# Mutating a nanobody against a Skermanella DUF6916 protein

The starting design was a 126-residue nanobody that sat against the strands and neighbouring loops of a DUF6916 domain-containing protein from Skermanella, using all three CDRs and part of its framework. All structures and binding outcomes described here were computed, not measured.

Target sequence: MTVFGSLTVETFRSEVGNVFWADCVPKPVKLKLIRLTEGMPTLREFRIPFTLIFVTPKDTLLLEGAYDFKSESGREFRQIHMSPIQSPGPMQEYQVIHN

Starting nanobody: EVQLVESGGGLVQPGGSLRLSCAASGRTSSIYRMAWYRQAPGKGRELVAGILRDGITNYADSVKGRFTISRDNAKNTLYLQMNSLRPEDTAVYYCAATLYRLEGGEPVLLSLDDYWGQGTLVTVSS

Modelled complex:
């Protein structure tokens, strides 16, 4: 039975540092989650917004879009919107923003 | 330029305990994350537990409550305390390290590739 991860800051705190695979054609793409940044809860919802930073090597570029991920923890995440961002360093960075 | 040497594997009965160690040498101040992985016969390598430089830990669901990852920064040594061992925990256990450097005060990874030790065998059997 596959366990789907919730899109909450609590779930992703346990995933920082882990390897993920994005389900892509022709083969899954390996990424690493390197950073979680937490925001302040909204007054109406009391949920914590957050930003994730994933990286791949520079020779791999995933276009902006929604992706299905599997983490090395065993969790799966569906339809996560992720965008490449400009990065001068050796790795390509990607941003997931969840408000 | 990090070398990792695992130790502490062996044969243990179900329900028993072992503590694995991973001694790190070389540029250990550049370690962002250390982790234990394991590979059972006929299976792929899987994450067991990880620990970040700031002390945040994560665990595979199959080992939560039984295994504890820790690090002694003075000795540059990673530990895995394994309690309540089961036959399905039988595997070669590997230590891995992810390196970083600082750019503008922010940690930056140079590669997805980790440094790996040679592994230590744990066998859980009657």
């Amino acid at each position: 039975m596959t366990v789907f991860g919730s899109l909450t800051v609590e779930t992703f705190r346990s995933e920082v540092g882990n390897v993920f695979w994005a389900d892509c054609v022709p083969k899954p793409v390996k990424l690493k989650l390197i950073r979680l940044t937490e925001g302040m809860p909204t007054l109406r919802e009391f949920r914590i917004p957050f930003t994730l930073i994933f990286v791949t090597p520079k020779d791999t570029l995933l276009l902006e879009g929604a992706y299905d991920f599997k983490s090395e923890s065993g969790r799966e995440f569906r339809q996560i919107h992720m965008s490449p961002i400009q990065s001068p360093g050796p790795m390509q960075e990607y941003q997931v923003i969840h408000n | 330029e990090v070398q990792l040497v695992e130790s502490g594997g062996g044969l243990v009965q179900p329900g028993g305990s072992l503590r694995l160690s991973c001694a790190a040498s070389g540029r250990t101040s550049s370690i962002y994350r250390m982790a234990w992985y394991r590979q059972a016969p006929g299976k792929g390598r899987e994450l067991v537990a990880g620990i970040l430089r700031d002390g945040i830990t994560n665990y595979a669901d199959s080992v939560k409550g039984r295994f504890t990852i820790s690090r002694d920064n003075a000795k540059n040594t990673l530990y895995l305390q394994m309690n309540s061992l089961r036959p399905e925990d039988t595997a070669v256990y590997y230590c891995a390290a992810t390196l970083y450097r600082l750019e503008g005060g922010e940690p930056v990874l140079l590669s997805l590739d980790d440094y790996w030790g040679q592994g230590t065998l744990v066998t859980v059997s009657s």

Numbering is sequential along each chain, without an antibody scheme. In CDR1, Y32 hydrogen-bonded to the backbone of target I34, while R33 reached target G17, N18 and E72. Framework Y37 and L47 also met target E72. In CDR2, L52 rested on target V16, and N58 hydrogen-bonded to the target backbone at S14 and V16. CDR3 surrounded target K32 with T98, L112 and D114.

Each step mutated the parent sequence, meaning the best design up to that point.

## Step 1: R33L+S111F+L112Y

Predicted affinity decreased sharply with R33L+S111F+L112Y. Binder R33 had hydrogen-bonded to target N18 and the G17 backbone and formed a salt bridge with E72, none of which a leucine side chain can do. The variant had no reliable pose, and that loss could not be separated from the added aromatic bulk in CDR3.

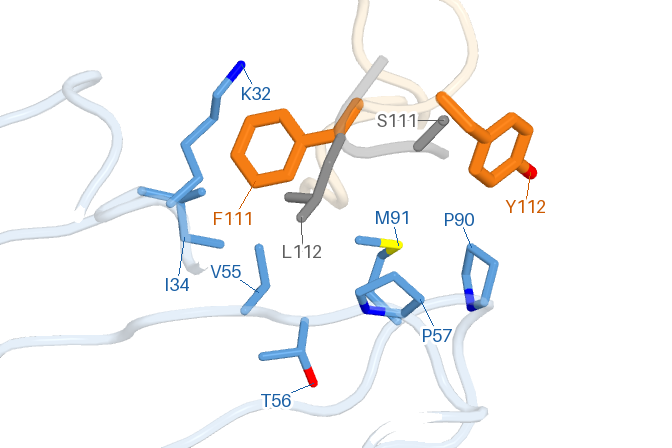
L112Y+S111F overlaid on the parent pose near target K32, P57 and M91, with old side chains gray, new ones orange and target residues blue. In every panel, a dashed line is a polar contact in that particular model; the text counts only contacts that most of the models share.

## Step 2: R33Q+V108I+L112P

R33Q+V108I+L112P greatly underperformed the parent sequence in silico, and its placement was uncertain. Glutamine lacks the charge that paired binder R33 with target E72. Proline may also have distorted CDR3 where L112 had lain against target K30, K32, P57 and M91.

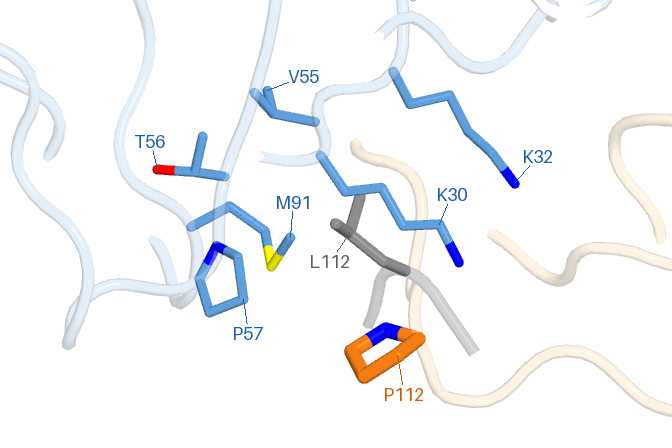
L112P on the parent pose, beside target K30, K32 and P57.

## Step 3: R33G+L112F

R33G+L112F was predicted to destabilize the complex. Glycine removed the side chain that had linked target G17, N18 and E72, while phenylalanine put a rigid ring in place of the leucine by target P57. Either could have contributed, but no trustworthy pose emerged.

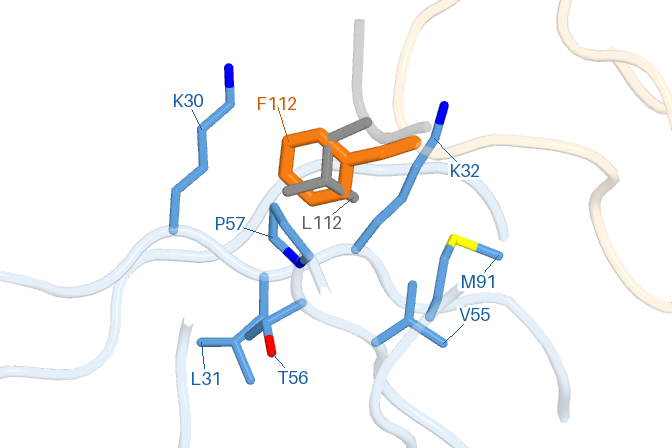
L112F among target K32, V55, P57 and M91.

## Step 4: P107S+L109M

With P107S+L109M, predicted affinity decreased. Binder P107 had only grazed target R35, whereas L109 had packed against target I34. The new contacts were unresolved, though trading proline and a branched side chain for more flexible residues may have loosened CDR3.

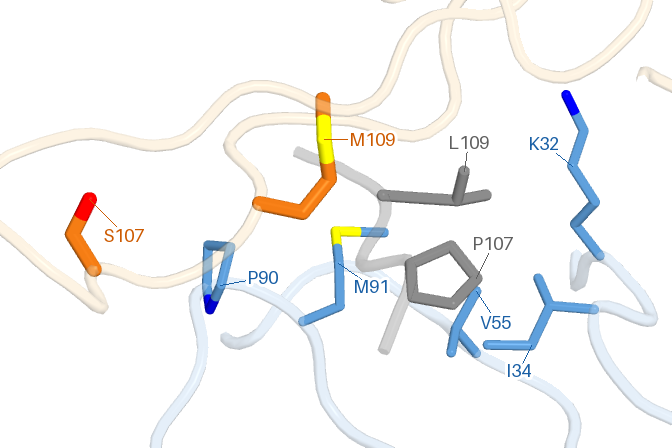
P107S+L109M on the parent pose, near target I34, P90 and M91.

## Step 5: R101K+E106D+L112I

R101K+E106D+L112I outperformed the starting design in silico and became the parent sequence. Binder I112 kept leucine's contacts with target K30, K32, P57 and M91 and added L31 and V55. Binder T98 also gained packing against target K32.

K101 brushed target P90 as arginine had, and D106 made no steady contact. A better fit of isoleucine to the largely nonpolar patch was therefore the plausible explanation, although that mutation was not isolated.

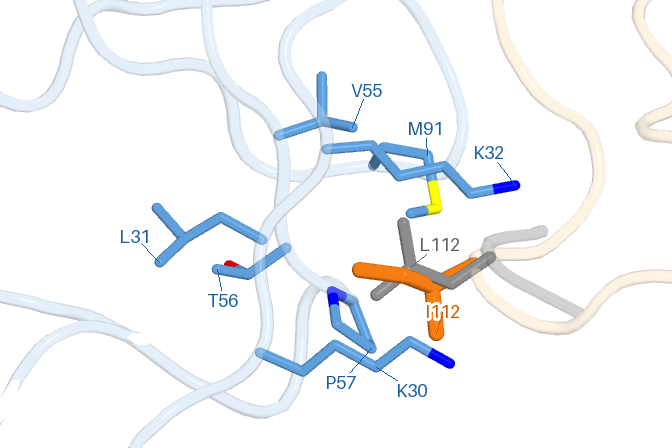
L112I with target K30, L31, K32, V55, P57 and M91.

## Step 6: R33K+P107Q

R33K+P107Q was predicted to destabilize the complex severely, leaving no dependable pose. Lysine kept the positive charge but lacked arginine's branched guanidinium group, which may have been needed to engage target G17, N18 and E72 together. Losing the CDR3 proline near target R35 could also have mattered.

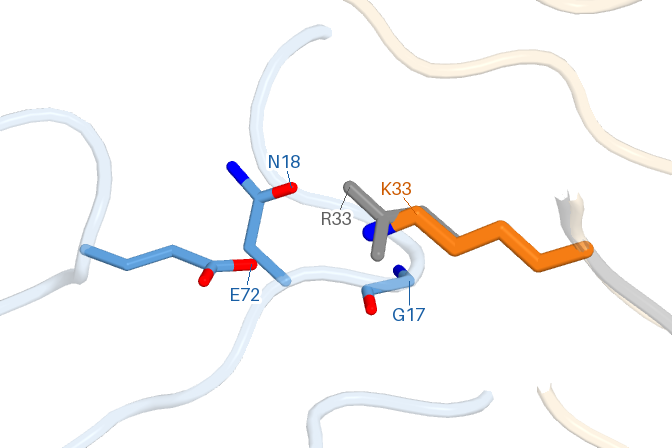
R33K on the parent pose, facing target G17, N18 and E72.

## Step 7: N58Y+V108L+I112L

A large decrease in predicted affinity followed N58Y+V108L+I112L. In the parent sequence, N58 hydrogen-bonded to target N18 and the S14 backbone, an arrangement probably too compact for tyrosine. The variant could not be placed reliably. Since the starting design had accommodated L112, suspicion fell more on N58Y, or on V108L beside target P90.

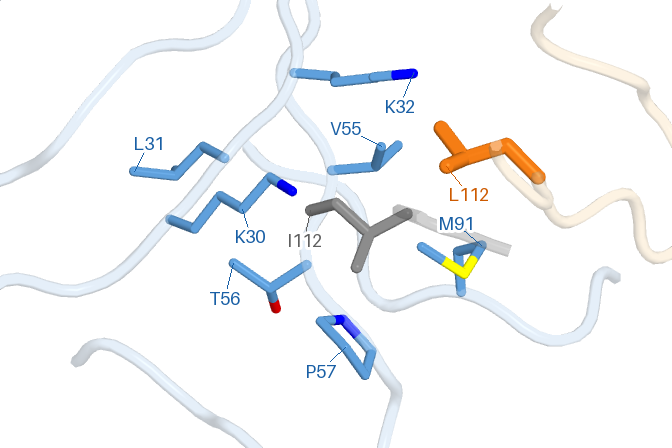
I112L on the parent pose, near target L31, V55 and M91.

## Step 8: S111G+I112L

Predicted affinity was essentially unchanged by S111G+I112L, so the parent sequence stayed. Binder L112 gave up target K30 and L31 but made a backbone hydrogen bond to K32, while G111 remained peripheral.

The pose shifted, breaking CDR1's hydrogen bonds to target I34 and G17 and giving binder E103 a salt bridge with target R35. The gains and losses apparently balanced.

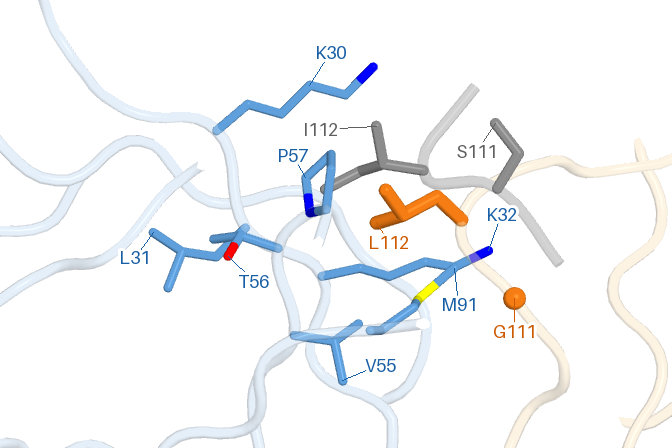
S111G+I112L beside target K32, V55, P57 and M91.

## Step 9: K101R+I112W

Predicted affinity increased with K101R+I112W, and both mutations were carried forward. Binder W112 covered all of isoleucine's partners, added target T56 and formed a backbone hydrogen bond to target K32. The restored R101 only skimmed target P90, suggesting that the broad indole ring mattered more.

Elsewhere, binder P107 gained a backbone hydrogen bond to target R35, while binder T98 and V108 lost their holds on target K32 and P90, respectively.

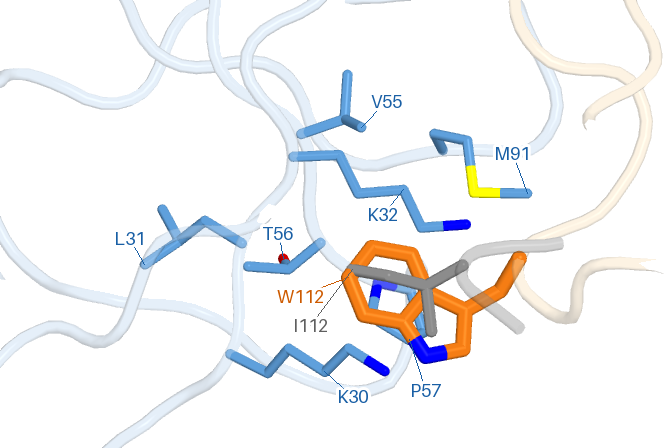
I112W with target K32, V55, T56, P57 and M91.

## Step 10: Y32W+W112I

Y32W+W112I was predicted to stabilize the complex and became the new parent sequence. At binder position 32, tyrosine's hydrogen bond gave way to tryptophan packing over target G17 and I34. Glycine leaves a strand's backbone exposed, which can suit a flat ring.

With I112 back, the target T56 contact disappeared, but binder T98 regained its hold on target K32 and L109 joined it. Because this reversed part of the previous gain, Y32W was the likelier source of improvement.

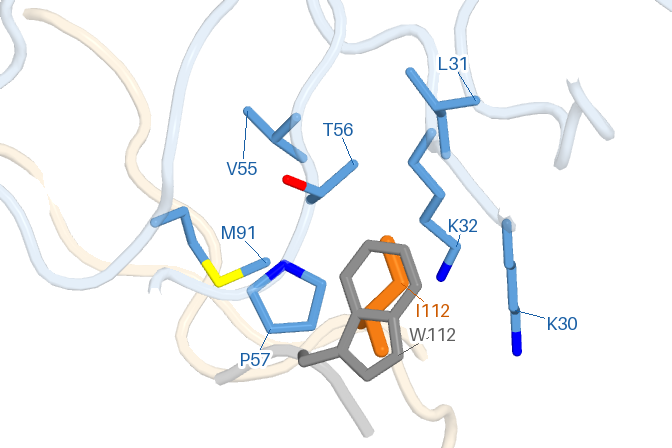
W112I among target K30, K32, T56 and M91.

## Step 11: R33Y+S111L

In silico, R33Y+S111L underperformed by a wide margin and yielded no credible pose. Tyrosine could not replace the binder arginine's salt bridge to target E72. Binder S111 had made only slight contact with target M91, so the arginine was probably the greater loss.

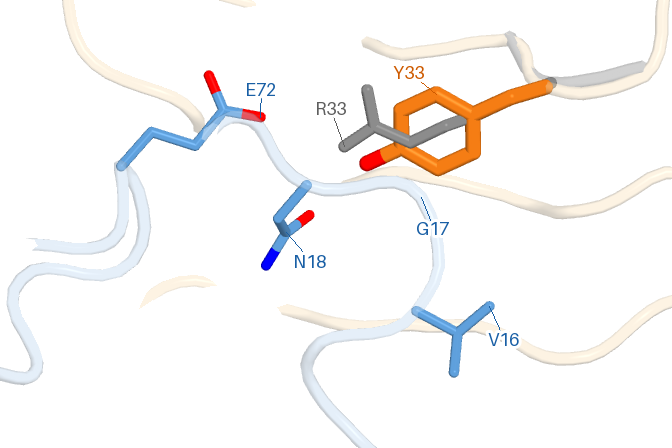
R33Y on the parent pose, by target V16, G17, N18 and E72.

## Step 12: L52V+I112Y+D113W

Predicted affinity decreased steeply for L52V+I112Y+D113W. The mutations shortened the side chain resting on target V16, brought a hydroxyl to the patch around target V55, and removed binder D113's salt bridge with target K30. Without a settled pose, their shares remained unclear.

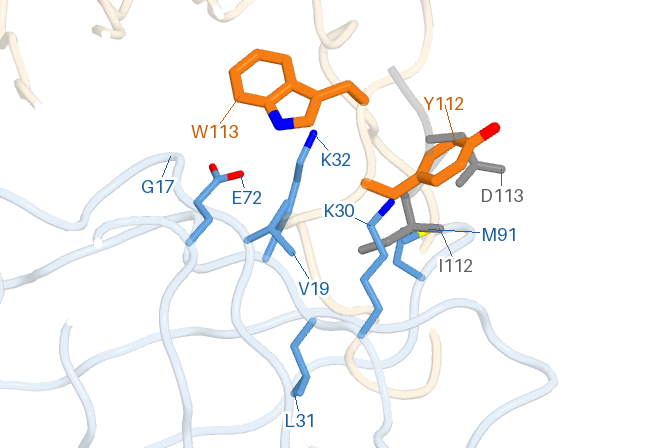
I112Y+D113W on the parent pose, near target K30, K32 and M91.

## Step 13: N58V+I112Y

N58V+I112Y was predicted to destabilize the complex strongly, and its binding geometry was uncertain. Valine's side chain could not supply asparagine's hydrogen bonds to target S14 and N18. Size alone was an unlikely objection to binder Y112, since tryptophan had fitted there, though its shape or hydroxyl may have interfered.

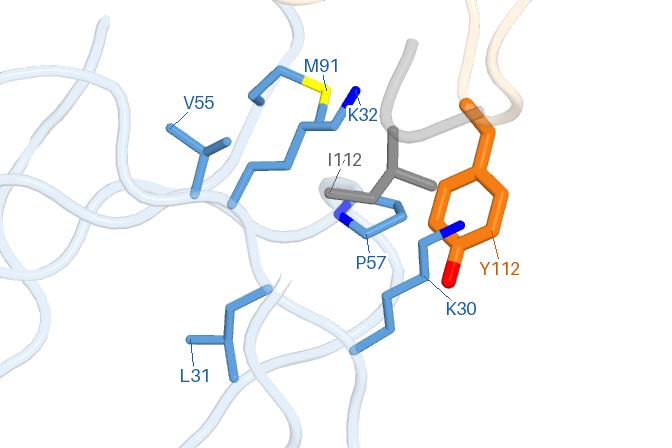
I112Y on the parent pose, with target L31, V55 and P57.

## Step 14: R33T+L109Y

R33T+L109Y heavily underperformed in silico, with no convincing placement. Threonine was uncharged and probably too short to span target G17, N18 and E72. Tyrosine may also have crowded the spot where binder L109 had nestled against target K32 and I34.

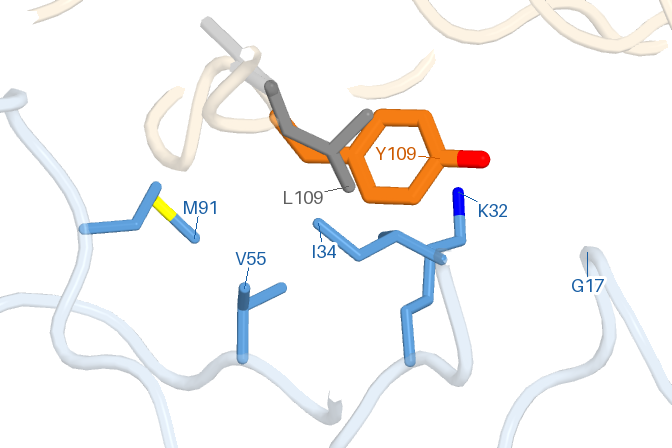
L109Y on the parent pose, beside target K32 and I34.

## Step 15: N58L+T98V

For N58L+T98V, predicted affinity decreased greatly. Binder L58 lost asparagine's hydrogen bonds and merely grazed target S14 and R75. V98, with a methyl in place of threonine's hydroxyl, no longer held target K32. The pose moved, and binder W32 lost its packing on target G17 and I34. Both mutations roughly preserved size, suggesting that polarity mattered at one or both sites.

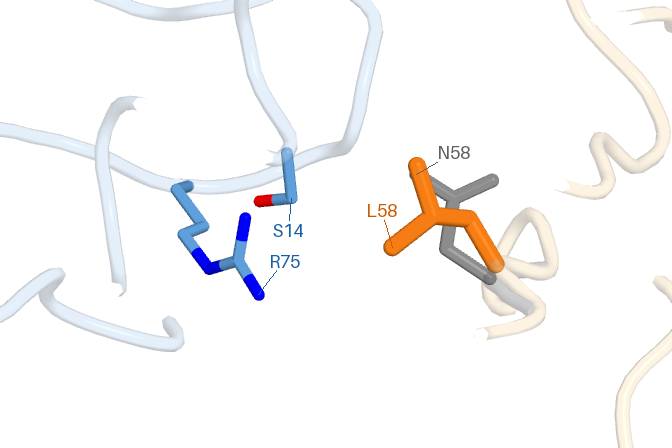
N58L near target S14 and R75, with the parent binder overlaid on the new pose.

## Step 16: N58Y+I112Q+D113M

Severe destabilization of the complex was predicted for N58Y+I112Q+D113M. No reliable pose emerged, but each mutation had a plausible cost: bulk beside target S14, a polar amide against target V55 and P57, and loss of the acid paired with target K30.

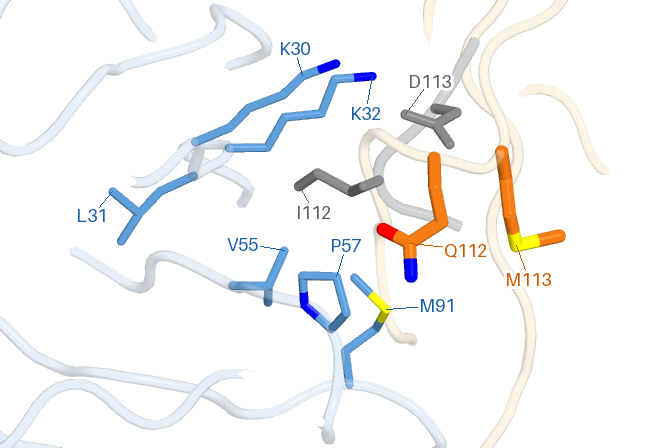
I112Q+D113M on the parent pose, by target K30, V55 and P57.

## Step 17: I112M+D114Q

I112M+D114Q markedly underperformed the parent sequence in silico. Binder M112 retained most of isoleucine's packing but lost target V55, and Q114 only brushed target K32, where aspartate had formed a salt bridge. As the pose shifted, binder D113's bridge to target K30 also broke. Losing both charge pairs probably explained much of the large drop.

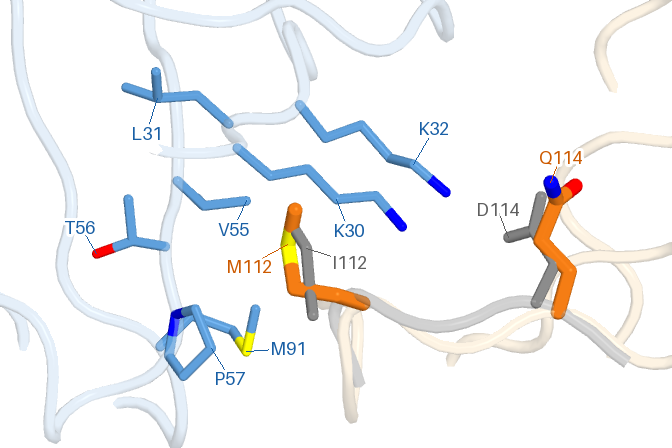
I112M+D114Q with target K30, K32 and V55.

## Step 18: R33S+T98E+D106Y

Predicted affinity decreased drastically with R33S+T98E+D106Y, and the contacts could not be established. Serine lacked the binder arginine's reach and charge. Glutamate might in principle have paired with target K32, but could have been too long for threonine's place. Binder D106 had scarcely touched target R35.

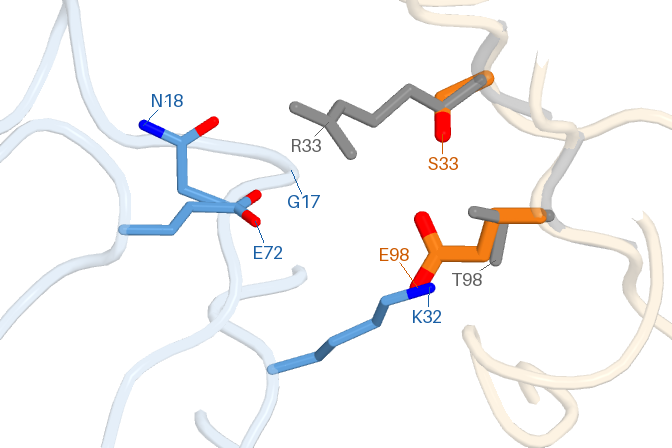
R33S+T98E on the parent pose, near target G17, N18, K32 and E72.

## Step 19: D106Y+L109V+D113E

D106Y+L109V+D113E was predicted to destabilize the complex greatly. Valine shortened the reach toward target K32 and I34, glutamate lengthened the acid facing target K30, and tyrosine removed a negative charge near target R35. With no dependable pose, the contacts did not explain so large a loss.

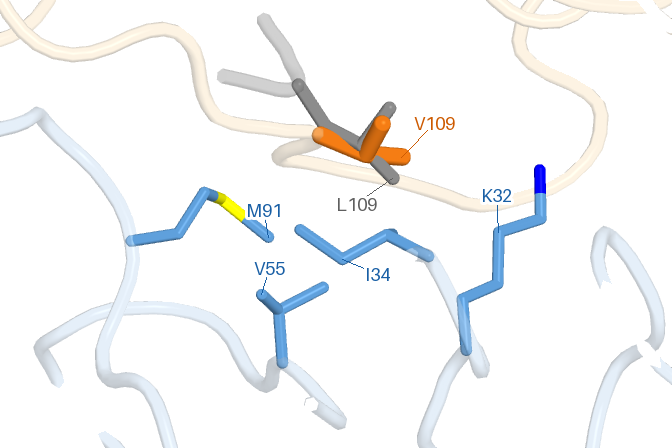
L109V on the parent pose, beside target K32, I34 and V55.

## Final design: Y32W+E106D+L112I

The best design came from step 10 and far outperformed the start in silico, with moderate confidence in its predicted interface.

Final nanobody: EVQLVESGGGLVQPGGSLRLSCAASGRTSSIWRMAWYRQAPGKGRELVAGILRDGITNYADSVKGRFTISRDNAKNTLYLQMNSLRPEDTAVYYCAATLYRLEGGDPVLLSIDDYWGQGTLVTVSS

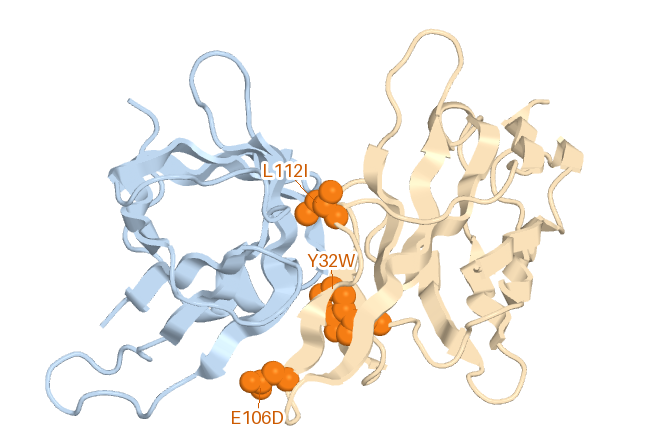
The final complex, with the target pale blue, the binder pale orange and the Y32W+E106D+L112I side chains as orange spheres.

## What this target wanted from a binder

The predictions favored nonpolar packing flanked by well-matched polar contacts. Binder position 112 suited isoleucine or tryptophan, with leucine tolerated, over the patch formed by target L31, V55, P57, M91 and the neighbouring lysines. Tryptophan at binder position 32 covered target G17 and I34, and binder L109 added packing on target K32 and I34.

The favored polar residues were arginine at 33 for target G17, N18 and E72, asparagine at 58 for target S14 and N18, threonine at 98 for target K32, and aspartates at 113 and 114 for target K30 and K32.

The predictions argued against replacing any of those five, even with similar residues, and against changing binder P107 or L109, since every variant that did so underperformed in silico. Mutations always came in combination, so these preferences for individual positions remained inferences.